A tryptophan on a strand of the target, a bacterial cupin domain-containing protein, offered a broad aromatic surface among the loops of the binding site. The binder was a nanobody of 118 residues. All structures and binding effects described here were computed rather than measured, and however plausible, they remain predictions.

Target sequence: MDHKNIFANIPKQISSEVLEDLIKTEHFRVERIVSHGHSSAQDYWYDQEQDEWVIILKGSAGLLFEGNDTAVIMNPGDYVNIPAHQKHRVEWTAPHAETVWLAIHY

Starting nanobody: ELQLVESGGGLVQAGGSLTVSCAASGFTLSKYIMHWSRQAPGKERELVATIVTVGVTFYADTVKGRFTISRDNAKNTLYLQMNSLKPEDTAMYYCARKEGYDGNSHYWGQGTQVTVSG

Backbone model:
Amino acid sequence: MDHKNIFANIPKQISSEVLEDLIKTEHFRVERIVSHGHSSAQDYWYDQEQDEWVIILKGSAGLLFEGNDTAVIMNPGDYVNIPAHQKHRVEWTAPHAETVWLAIHY
Amino acid sequence: ELQLVESGGGLVQAGGSLTVSCAASGFTLSKYIMHWSRQAPGKERELVATIVTVGVTFYADTVKGRFTISRDNAKNTLYLQMNSLKPEDTAMYYCARKEGYDGNSHYWGQGTQVTVSG
């Protein structure tokens, strides 16, 4: 049985977010997301069929939910559970280093 | 019309302090991610400091603890306070507004020269 490290194999330079499914089953999907200063385009809102539990493991991000005026500041160890169809967007991610997210879609 | 105008650059002795500023017009500064970058002769442009929309700040390791980015939303002006200046801080300093989704698109000002004599 192999073990792996979620911080391994992160490219030094990325032009867009890097998304990788770590596990995908009938019941849930575990995804690693790597950002480096990326944010949602103007007027873009995620609206997803599944619930999403997401944690920041490295870096920092601002996550804005529809209906709120101010983004939630996410630092390493911070997590949020986003209900299905709760519109949200990434306002910013740390521009001077990588931000590593772990998302579970269920 | 969108405009970024930097000012406050000049000659300063090593160990000294200087504040540069960037007057923004044509948009509300606090609604955008704003950067200070610098470019020394013969070198690539370096991202120095960032302030995001909610006011959280980030710094390059080379300036951390010495430089402070801030904004005055009433004046629509971005600032960079530079303390404990070193000759290697000599560069053209640019104010920039982050454009779009990816990390590489920016609208740049004309720059202001900072020269640190040592």
């Amino acid at each position: 049985m192999d073990h792996k490290n979620i911080f391994a194999n992160i490219p030094k330079q990325i032009s867009s977010e890097v998304l990788e499914d770590l596990i995908k089953t009938e019941h849930f999907r575990v995804e690693r997301i790597v950002s480096h200063g990326h944010s949602s385009a103007q007027d873009y809102w995620y609206d997803q069929e599944q619930d999403e539990w997401v944690i920041i493991l490295k870096g920092s991000a601002g996550l804005l939910f529809e209906g709120n005026d101010t983004a939630v500041i996410m630092n390493p160890g911070d997590y949020v559970n986003i209900p299905a169809h709760q519109k949200h967007r990434v306002e910013w991610t740390a521009p001077h280093a990588e931000t590593v997210w772990l998302a579970i879609h269920y | 019309e969108l405009q970024l105008v930097e000012s406050g650059g000049g000659l300063v002795q090593a160990g000294g302090s200087l504040t540069v500023s960037c007057a923004a017009s044509g948009f509300t500064l606090s609604k955008y991610i704003m950067h200070w970058s610098r470019q020394a002769p013969g070198k690539e442009r370096e991202l120095v400091a960032t302030i995001v929309t909610v006011g959280v700040t980030f710094y390059a390791d080379t300036v951390k603890g010495r430089f402070t980015i801030s904004r005055d939303n009433a004046k629509n002006t971005l600032y960079l306070q530079m303390n404990s200046l070193k000759p290697e801080d000599t560069a053209m300093y640019y104010c920039a507004r982050k454009e779009g989704y990816d990390g590489n698109s920016h609208y740049w000002g004309q720059g202001t020269q900072v020269t640190v004599s040592g």

Residues are numbered sequentially along each chain, without an antibody numbering scheme. In the starting model, the binder's Ile33 in CDR1 and Val52, Val54 and Phe58 in CDR2 gathered around that tryptophan, Trp92. The binder's His35, Leu47 and Thr50 lay against target Pro95, while Lys98 and Tyr101 in CDR3 were hydrogen-bonded to target Ser39.

## Trial 1: T50L+F58T

In CDR2, Thr50 touched target Pro95 and hydrogen-bonded to His96, while Phe58 lay against target Ser60, Trp92, Ala94, Pro95 and His96. With T50L+F58T introduced, the predicted verdict for binding was severe impairment. The binder could no longer be placed reliably on the target. Loss of the aromatic ring or crowding by leucine could each have been responsible.

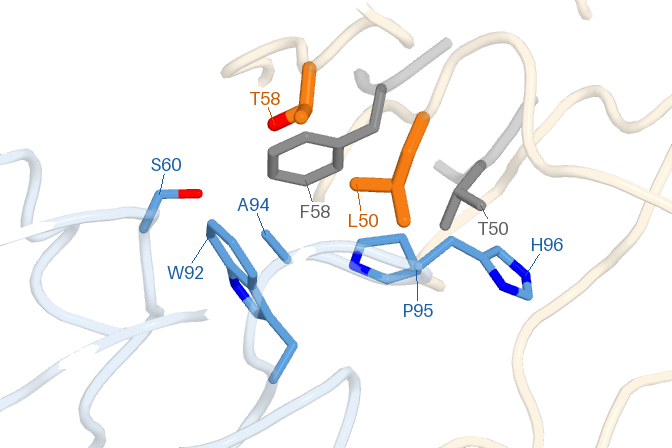
F58T and T50L are shown with target Ser60, Trp92, Ala94, Pro95 and His96, with old side chains gray, new ones orange and target residues blue. In every panel, a dashed line is a polar contact in that particular model; the text follows the consensus of the predictions, so the two can differ.

## Trial 2: V52W

Val52 in CDR2 rested against target Trp92. The V52W variant's predicted affinity sank far below that of the starting design. No dependable bound arrangement emerged, which suggested that a space suited to valine could not take a large indole ring.

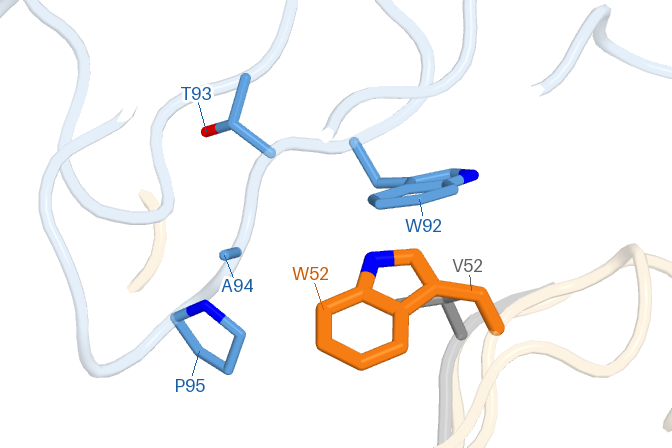
V52W is shown beside target Trp92, Thr93, Ala94 and Pro95.

## Trial 3: G103P

Gly103 in CDR3 only grazed target His36, Gly37 and His38. The computed outcome of G103P was a large gain in binding, and the variant became the best design so far.

Proline settled against that same stretch, and binder Tyr101 gained contact with target Ser16 and Glu17, including a hydrogen bond to the Glu17 backbone. In exchange, Tyr101 left target Ser40, and binder Thr50 and Phe58 lost their contacts with target His96. Proline probably helped by supplying a compact nonpolar surface and restricting the backbone, since a less flexible loop has less freedom to lose on binding.

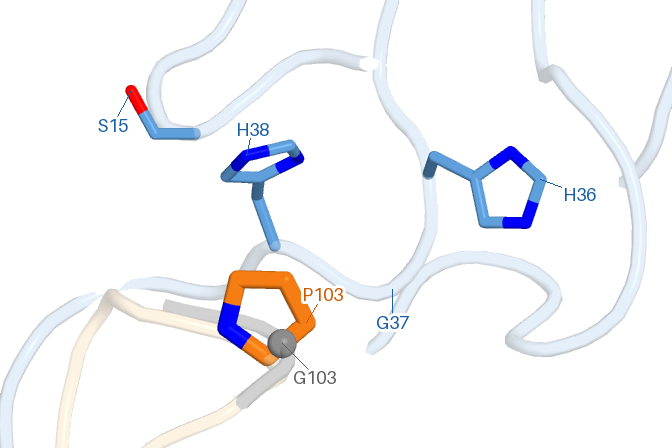
G103P is shown with target Ser15, His36, Gly37 and His38.

## Trial 4: Y32N+G100Y

Tyr32 in CDR1 lightly touched target Gln42, and Gly100 in CDR3 brushed target Ser39. Following Y32N+G100Y, modelled binding was greatly reduced, and neither edit was kept.

Asn32 had no stable partner, and Tyr100 only skimmed target Ser39 through Gln42 and Glu91. Binder Lys98 gained a hydrogen bond to the backbone of target Gly37, but binder Tyr101 lost its hold on Ser16 and Glu17. A bulky neighbor may have displaced Tyr101, although the two edits could not be judged separately.

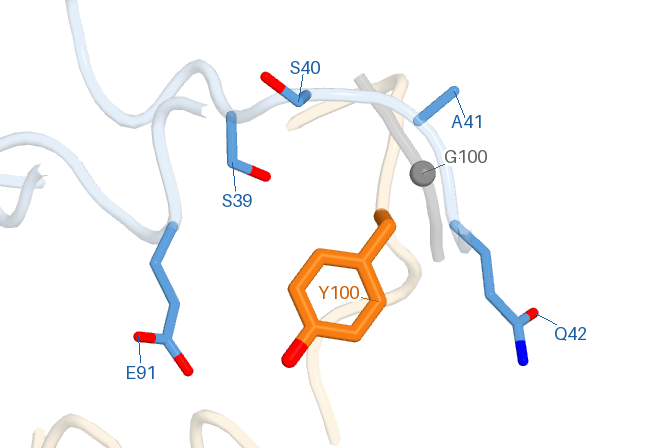
G100Y is shown with target Ser39 through Gln42 and Glu91.

## Trial 5: L29I+D102E

Leu29 in CDR1 had no lasting contact with the target, and Asp102 in CDR3 just reached target Ser15. L29I+D102E was predicted to bind more loosely than the best design so far and was set aside.

Ile29 stayed off the interface, Glu102 grazed target Ser15 and Ser16, and binder Pro103 lost its packing against target His36. The longer acid may have nudged CDR3, or the altered branching at position 29 may have disturbed CDR1.

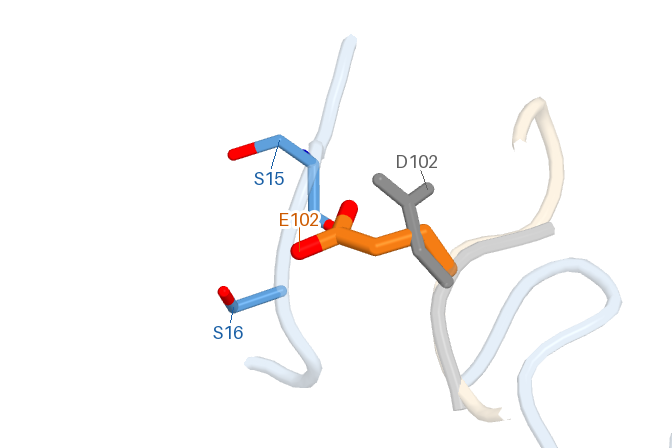
D102E is shown near target Ser15 and Ser16.

## Trial 6: Y59F+S105D

Tyr59 in CDR2 made glancing contact with target His96, while Ser105 in CDR3 had no regular target partner. With Y59F+S105D introduced, the predicted verdict was improvement, and both edits were carried forward. Phe59 still only brushed His96, and Asp105 found no partner either. The contacts did not explain the gain or show which edit supplied it.

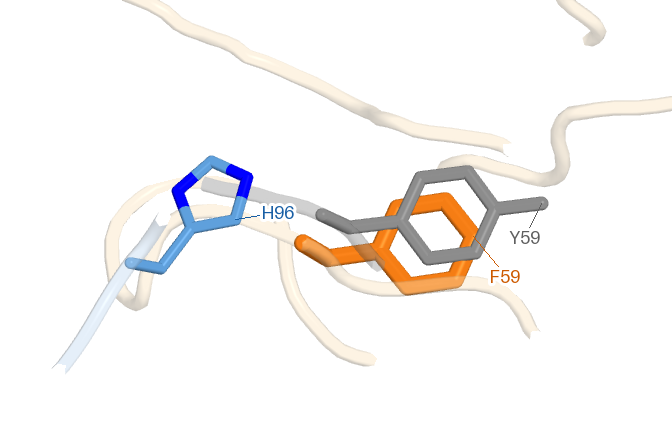
Y59F is shown near target His96.

## Trial 7: F58Y+G100L

Binder Phe58 lay against target Ser60, Trp92, Ala94 and Pro95, and the backbone of binder Gly100 now hydrogen-bonded to target Ser39. The F58Y+G100L variant's computed affinity fell far below that of the best design so far, so the pair was dropped.

Tyr58 kept most of the packing and hydrogen-bonded to Ser60 and Trp92. Leu100 met target Gln42 through packing and a backbone hydrogen bond. However, binder Tyr101 lost its contacts with target Ser16 and Glu17. Both trials that replaced Gly100 showed this loss, hinting that glycine allowed a loop shape worth more than the added hydrogen bonds.

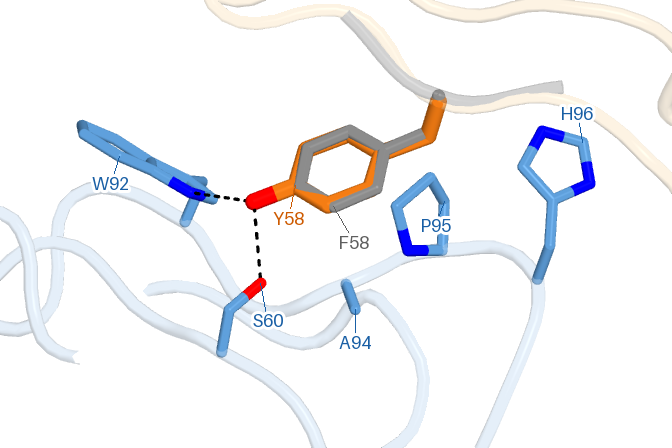
F58Y is shown with target Ser60, Trp92, Ala94, Pro95 and His96.

## Trial 8: Y101H

Tyr101 in CDR3 contacted target Ser16, Glu17 and His38. It hydrogen-bonded to the backbone and side chain of Glu17, and its own backbone paired with that of target Ser39. The predicted outcome of Y101H was a large loss of binding, and tyrosine stayed.

His101 merely rested against Ser39, and renewed contacts from binder Thr50 and Phe58 to target His96 did not compensate. Histidine was probably too short to bridge the two target loops as tyrosine had.

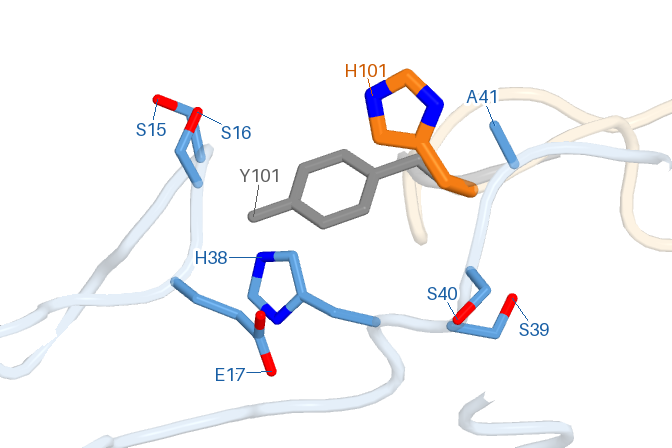
Y101H is shown with target Ser15 through Glu17 and His38 through Ala41.

## Trial 9: P103L

Binder Pro103 sat against target His36, Gly37 and His38. Following P103L, computed binding was sharply reduced, and proline was retained. Leucine still touched Gly37 and His38, but the backbone hydrogen bond between binder Tyr101 and target Ser39 disappeared. Nonpolar surface alone apparently could not replace proline's compact shape and backbone constraint.

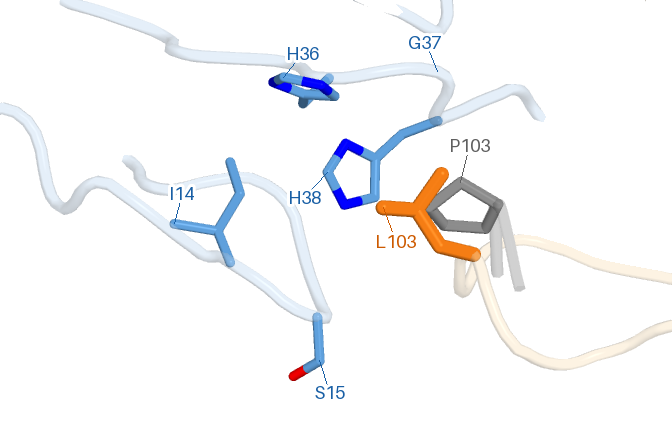
P103L is shown with target Ile14, Ser15, His36, Gly37 and His38.

## Trial 10: K98H

Lys98 in CDR3 hydrogen-bonded to target Ser39. K98H was modelled as a looser binder than the best design so far and was not adopted.

His98 only grazed target Gly37 and Ser39, while binder Tyr101 lost hydrogen bonds to the Glu17 side chain and the Ser39 backbone. Lysine's long, flexible chain probably delivered a donor where a short ring could not, steadying the rest of the loop.

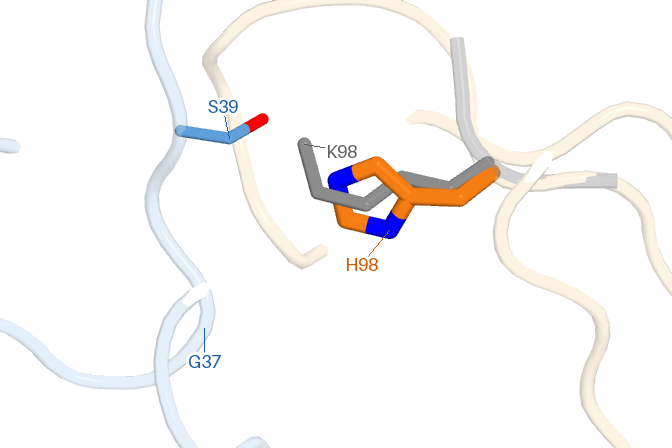
K98H is shown with target Gly37 and Ser39.

## Trial 11: P103Y

This edit put tyrosine in place of binder Pro103, which lay along target His36 through His38. With P103Y introduced, the predicted verdict was strong impairment, and the edit was discarded.

Tyr103 formed a backbone hydrogen bond with target Ser15 instead, and binder Lys98 and Tyr101 lost their bonds to target Ser39. As with leucine, a larger residue lacking proline's constraint seemed to shift CDR3.

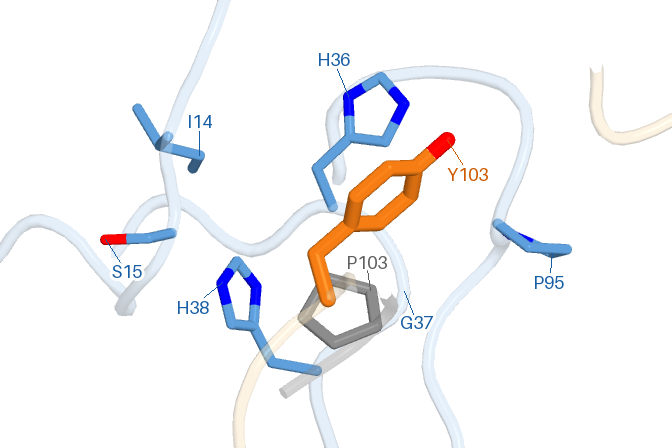
P103Y is shown with target Ile14, Ser15, His36 through His38 and Pro95.

## Trial 12: T50V

Thr50 in CDR2 rested against target Pro95. The T50V variant's expected affinity dropped far below that of the best design so far, so threonine remained.

Valine, which has a methyl in place of threonine's hydroxyl, kept the Pro95 contact, yet binder Tyr101 lost a hydrogen bond to target Glu17. Thr50 had already given up its bond to target His96, so its direct contacts did not explain the penalty. The hydroxyl may have supported the binder's own structure.

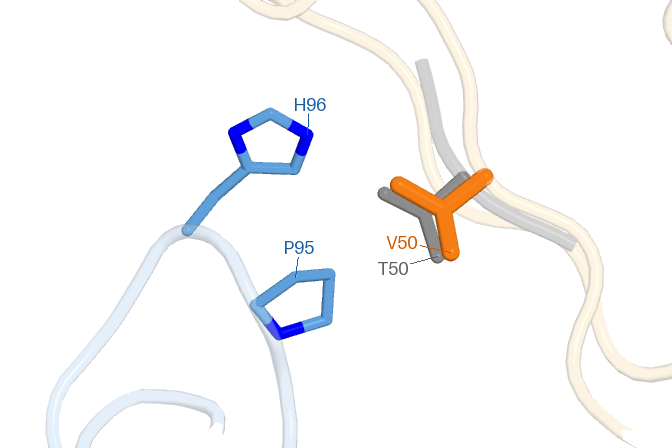
T50V is shown beside target Pro95 and His96.

## Trial 13: H106L

His106 in CDR3 made no persistent contact with the target. The modelled outcome of H106L was a gain in binding, and the edit joined the best design so far. Leu106 also stayed clear of the target. An indirect effect on loop shape was possible, but the contacts offered no explanation.

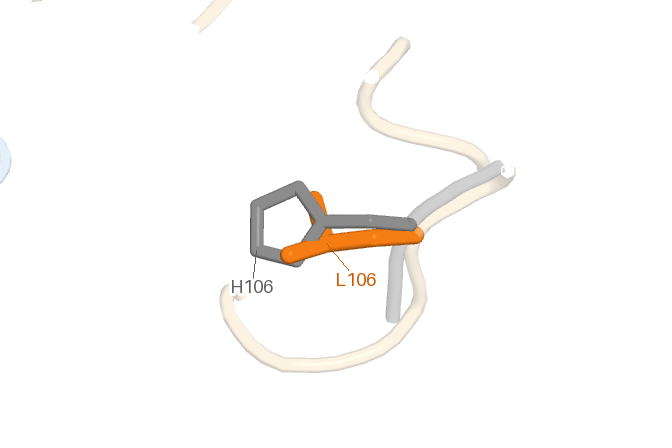
H106L is shown with no target residue close enough to be drawn.

## Trial 14: F58W

Binder Phe58 covered target Ser60, Trp92, Ala94 and Pro95. Following F58W, predicted binding was reduced, and phenylalanine was kept. Trp58 lay against target Pro95 and His96, giving up Ser60, Trp92 and Ala94. The larger ring probably could not fit where the phenyl ring had sat.

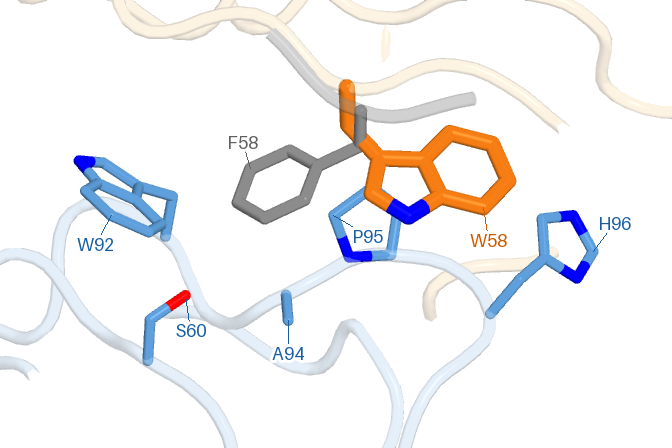
F58W is shown with target Ser60, Trp92, Ala94, Pro95 and His96.

## Trial 15: Y32L+I33N

In CDR1, Tyr32 now leaned on target Gln42, and Ile33 on target Trp92. Y32L+I33N was predicted to bind far more loosely than the best design so far and went no further.

Leu32 had no stable target contact, and Asn33 traded Trp92 packing for a hydrogen bond to the backbone of target Glu91. Binder Leu47 gained contact with target Pro95, while binder Tyr101 lost its backbone bond to target Ser39. The new polar contact probably could not repay the packing lost across the two edits.

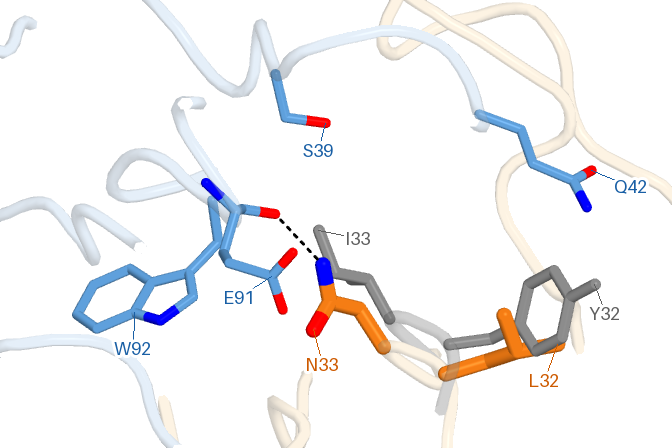
I33N and Y32L are shown with target Ser39, Gln42, Glu91 and Trp92.

## Trial 16: T53Q

Thr53 in CDR2 hydrogen-bonded to target Glu91. With T53Q introduced, the computed verdict for binding was improvement, and the edit was carried forward. Gln53 lay against Glu91 and hydrogen-bonded to its backbone. The longer side chain probably let its amide reach the strand's main chain while adding contact surface.

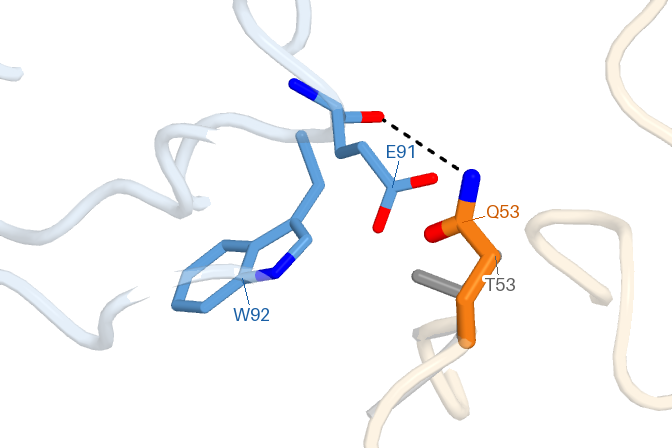
T53Q is shown with target Glu91 and Trp92.

## Trial 17: F59L

Binder Phe59 only skimmed target His96. The F59L variant's predicted affinity stayed about level with that of the best design so far, which was left unchanged. Leu59 made a similarly faint contact, and binder Val54 lost its packing against target Trp92. This peripheral position apparently did not need an aromatic ring.

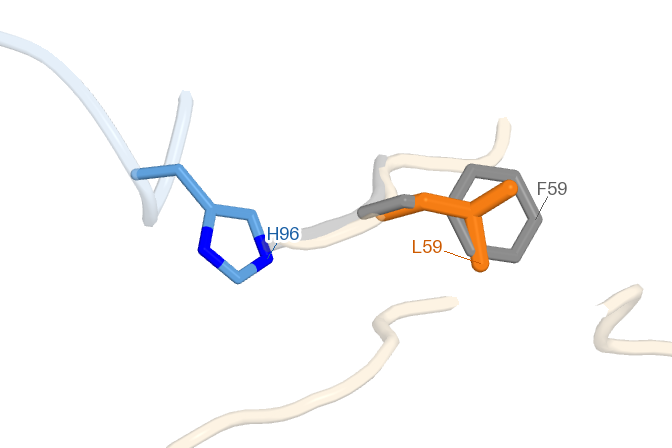
F59L is shown near target His96.

## Trial 18: I33F

Ile33 in CDR1 pressed against target Trp92. The computed outcome of I33F was a large loss of binding, and isoleucine stayed. Phe33 touched Trp92 and also target Pro95, so the contacts alone did not account for the loss. The rigid ring may have crowded a space that isoleucine already filled well.

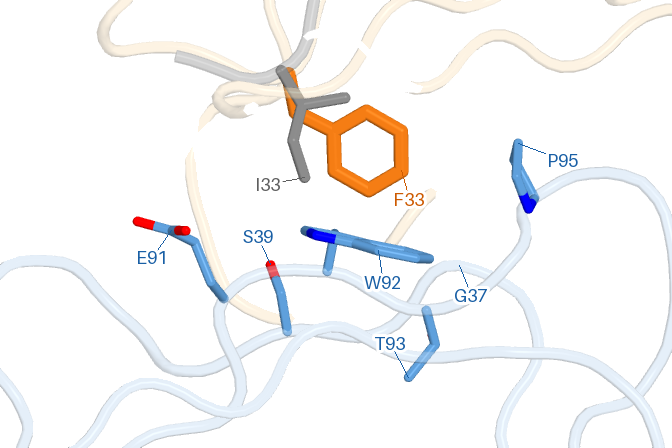
I33F is shown with target Gly37, Ser39, Glu91 through Thr93 and Pro95.

## Trial 19: F58S+P103Q

At this stage, binder Phe58 contacted target Trp92, Ala94 and Pro95, and binder Pro103 contacted target Gly37 and His38. Following F58S+P103Q, predicted binding was greatly reduced, and the pair was rejected. No reliable complex emerged. Replacing both rings with polar side chains probably weakened separate patches at once, though each edit's share was unknown.

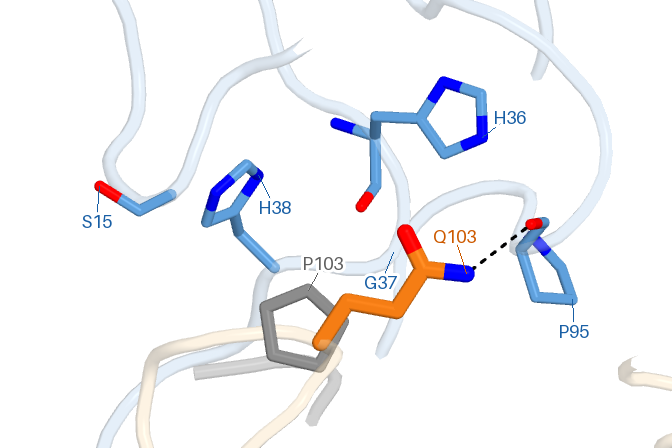
P103Q is shown with target Ser15, His36 through His38 and Pro95.

## What the predictions favored

The best design overall carried T53Q+Y59F+G103P+S105D+H106L. It was predicted to bind far better than the starting nanobody, and its interface was modelled with confidence.

Final nanobody: ELQLVESGGGLVQAGGSLTVSCAASGFTLSKYIMHWSRQAPGKERELVATIVQVGVTFFADTVKGRFTISRDNAKNTLYLQMNSLKPEDTAMYYCARKEGYDPNDLYWGQGTQVTVSG

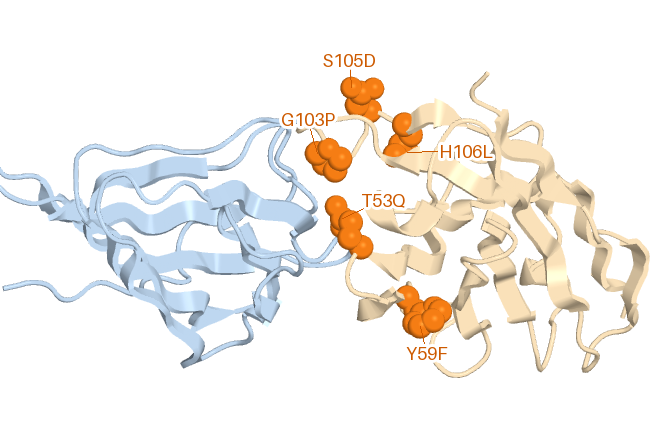
The whole final complex is shown with the target pale blue, the binder pale orange and the side chains that differ from the start as orange spheres.

Around target Ile73, Trp92 and Pro95, the predictions favored closely fitted, mostly nonpolar binder side chains: isoleucine at 33, valines at 52, 54 and 56, and phenylalanine at 58. Beside these, they preferred threonine to valine at 50, and a glutamine at 53 that could reach the backbone of target Glu91.

Against the target's polar loops, they favored a CDR3 with a long donor, Lys98, for Ser39, an aromatic hydroxyl-bearing Tyr101 spanning Glu17 and Ser39, and a compact, rigid Pro103 against Gly37 and His38. Keeping binder Gly100 and Tyr32 also looked prudent, though that evidence came only from paired edits. Leu106 and the Phe59 and Asp105 pair were favored without a clear reason at the interface.

The predictions argued against extra bulk at binder positions 33, 52, 58 and 103, against histidine at 98 or 101, and against new contacts gained at the cost of pulling Tyr101 away from target Glu17 or Ser39.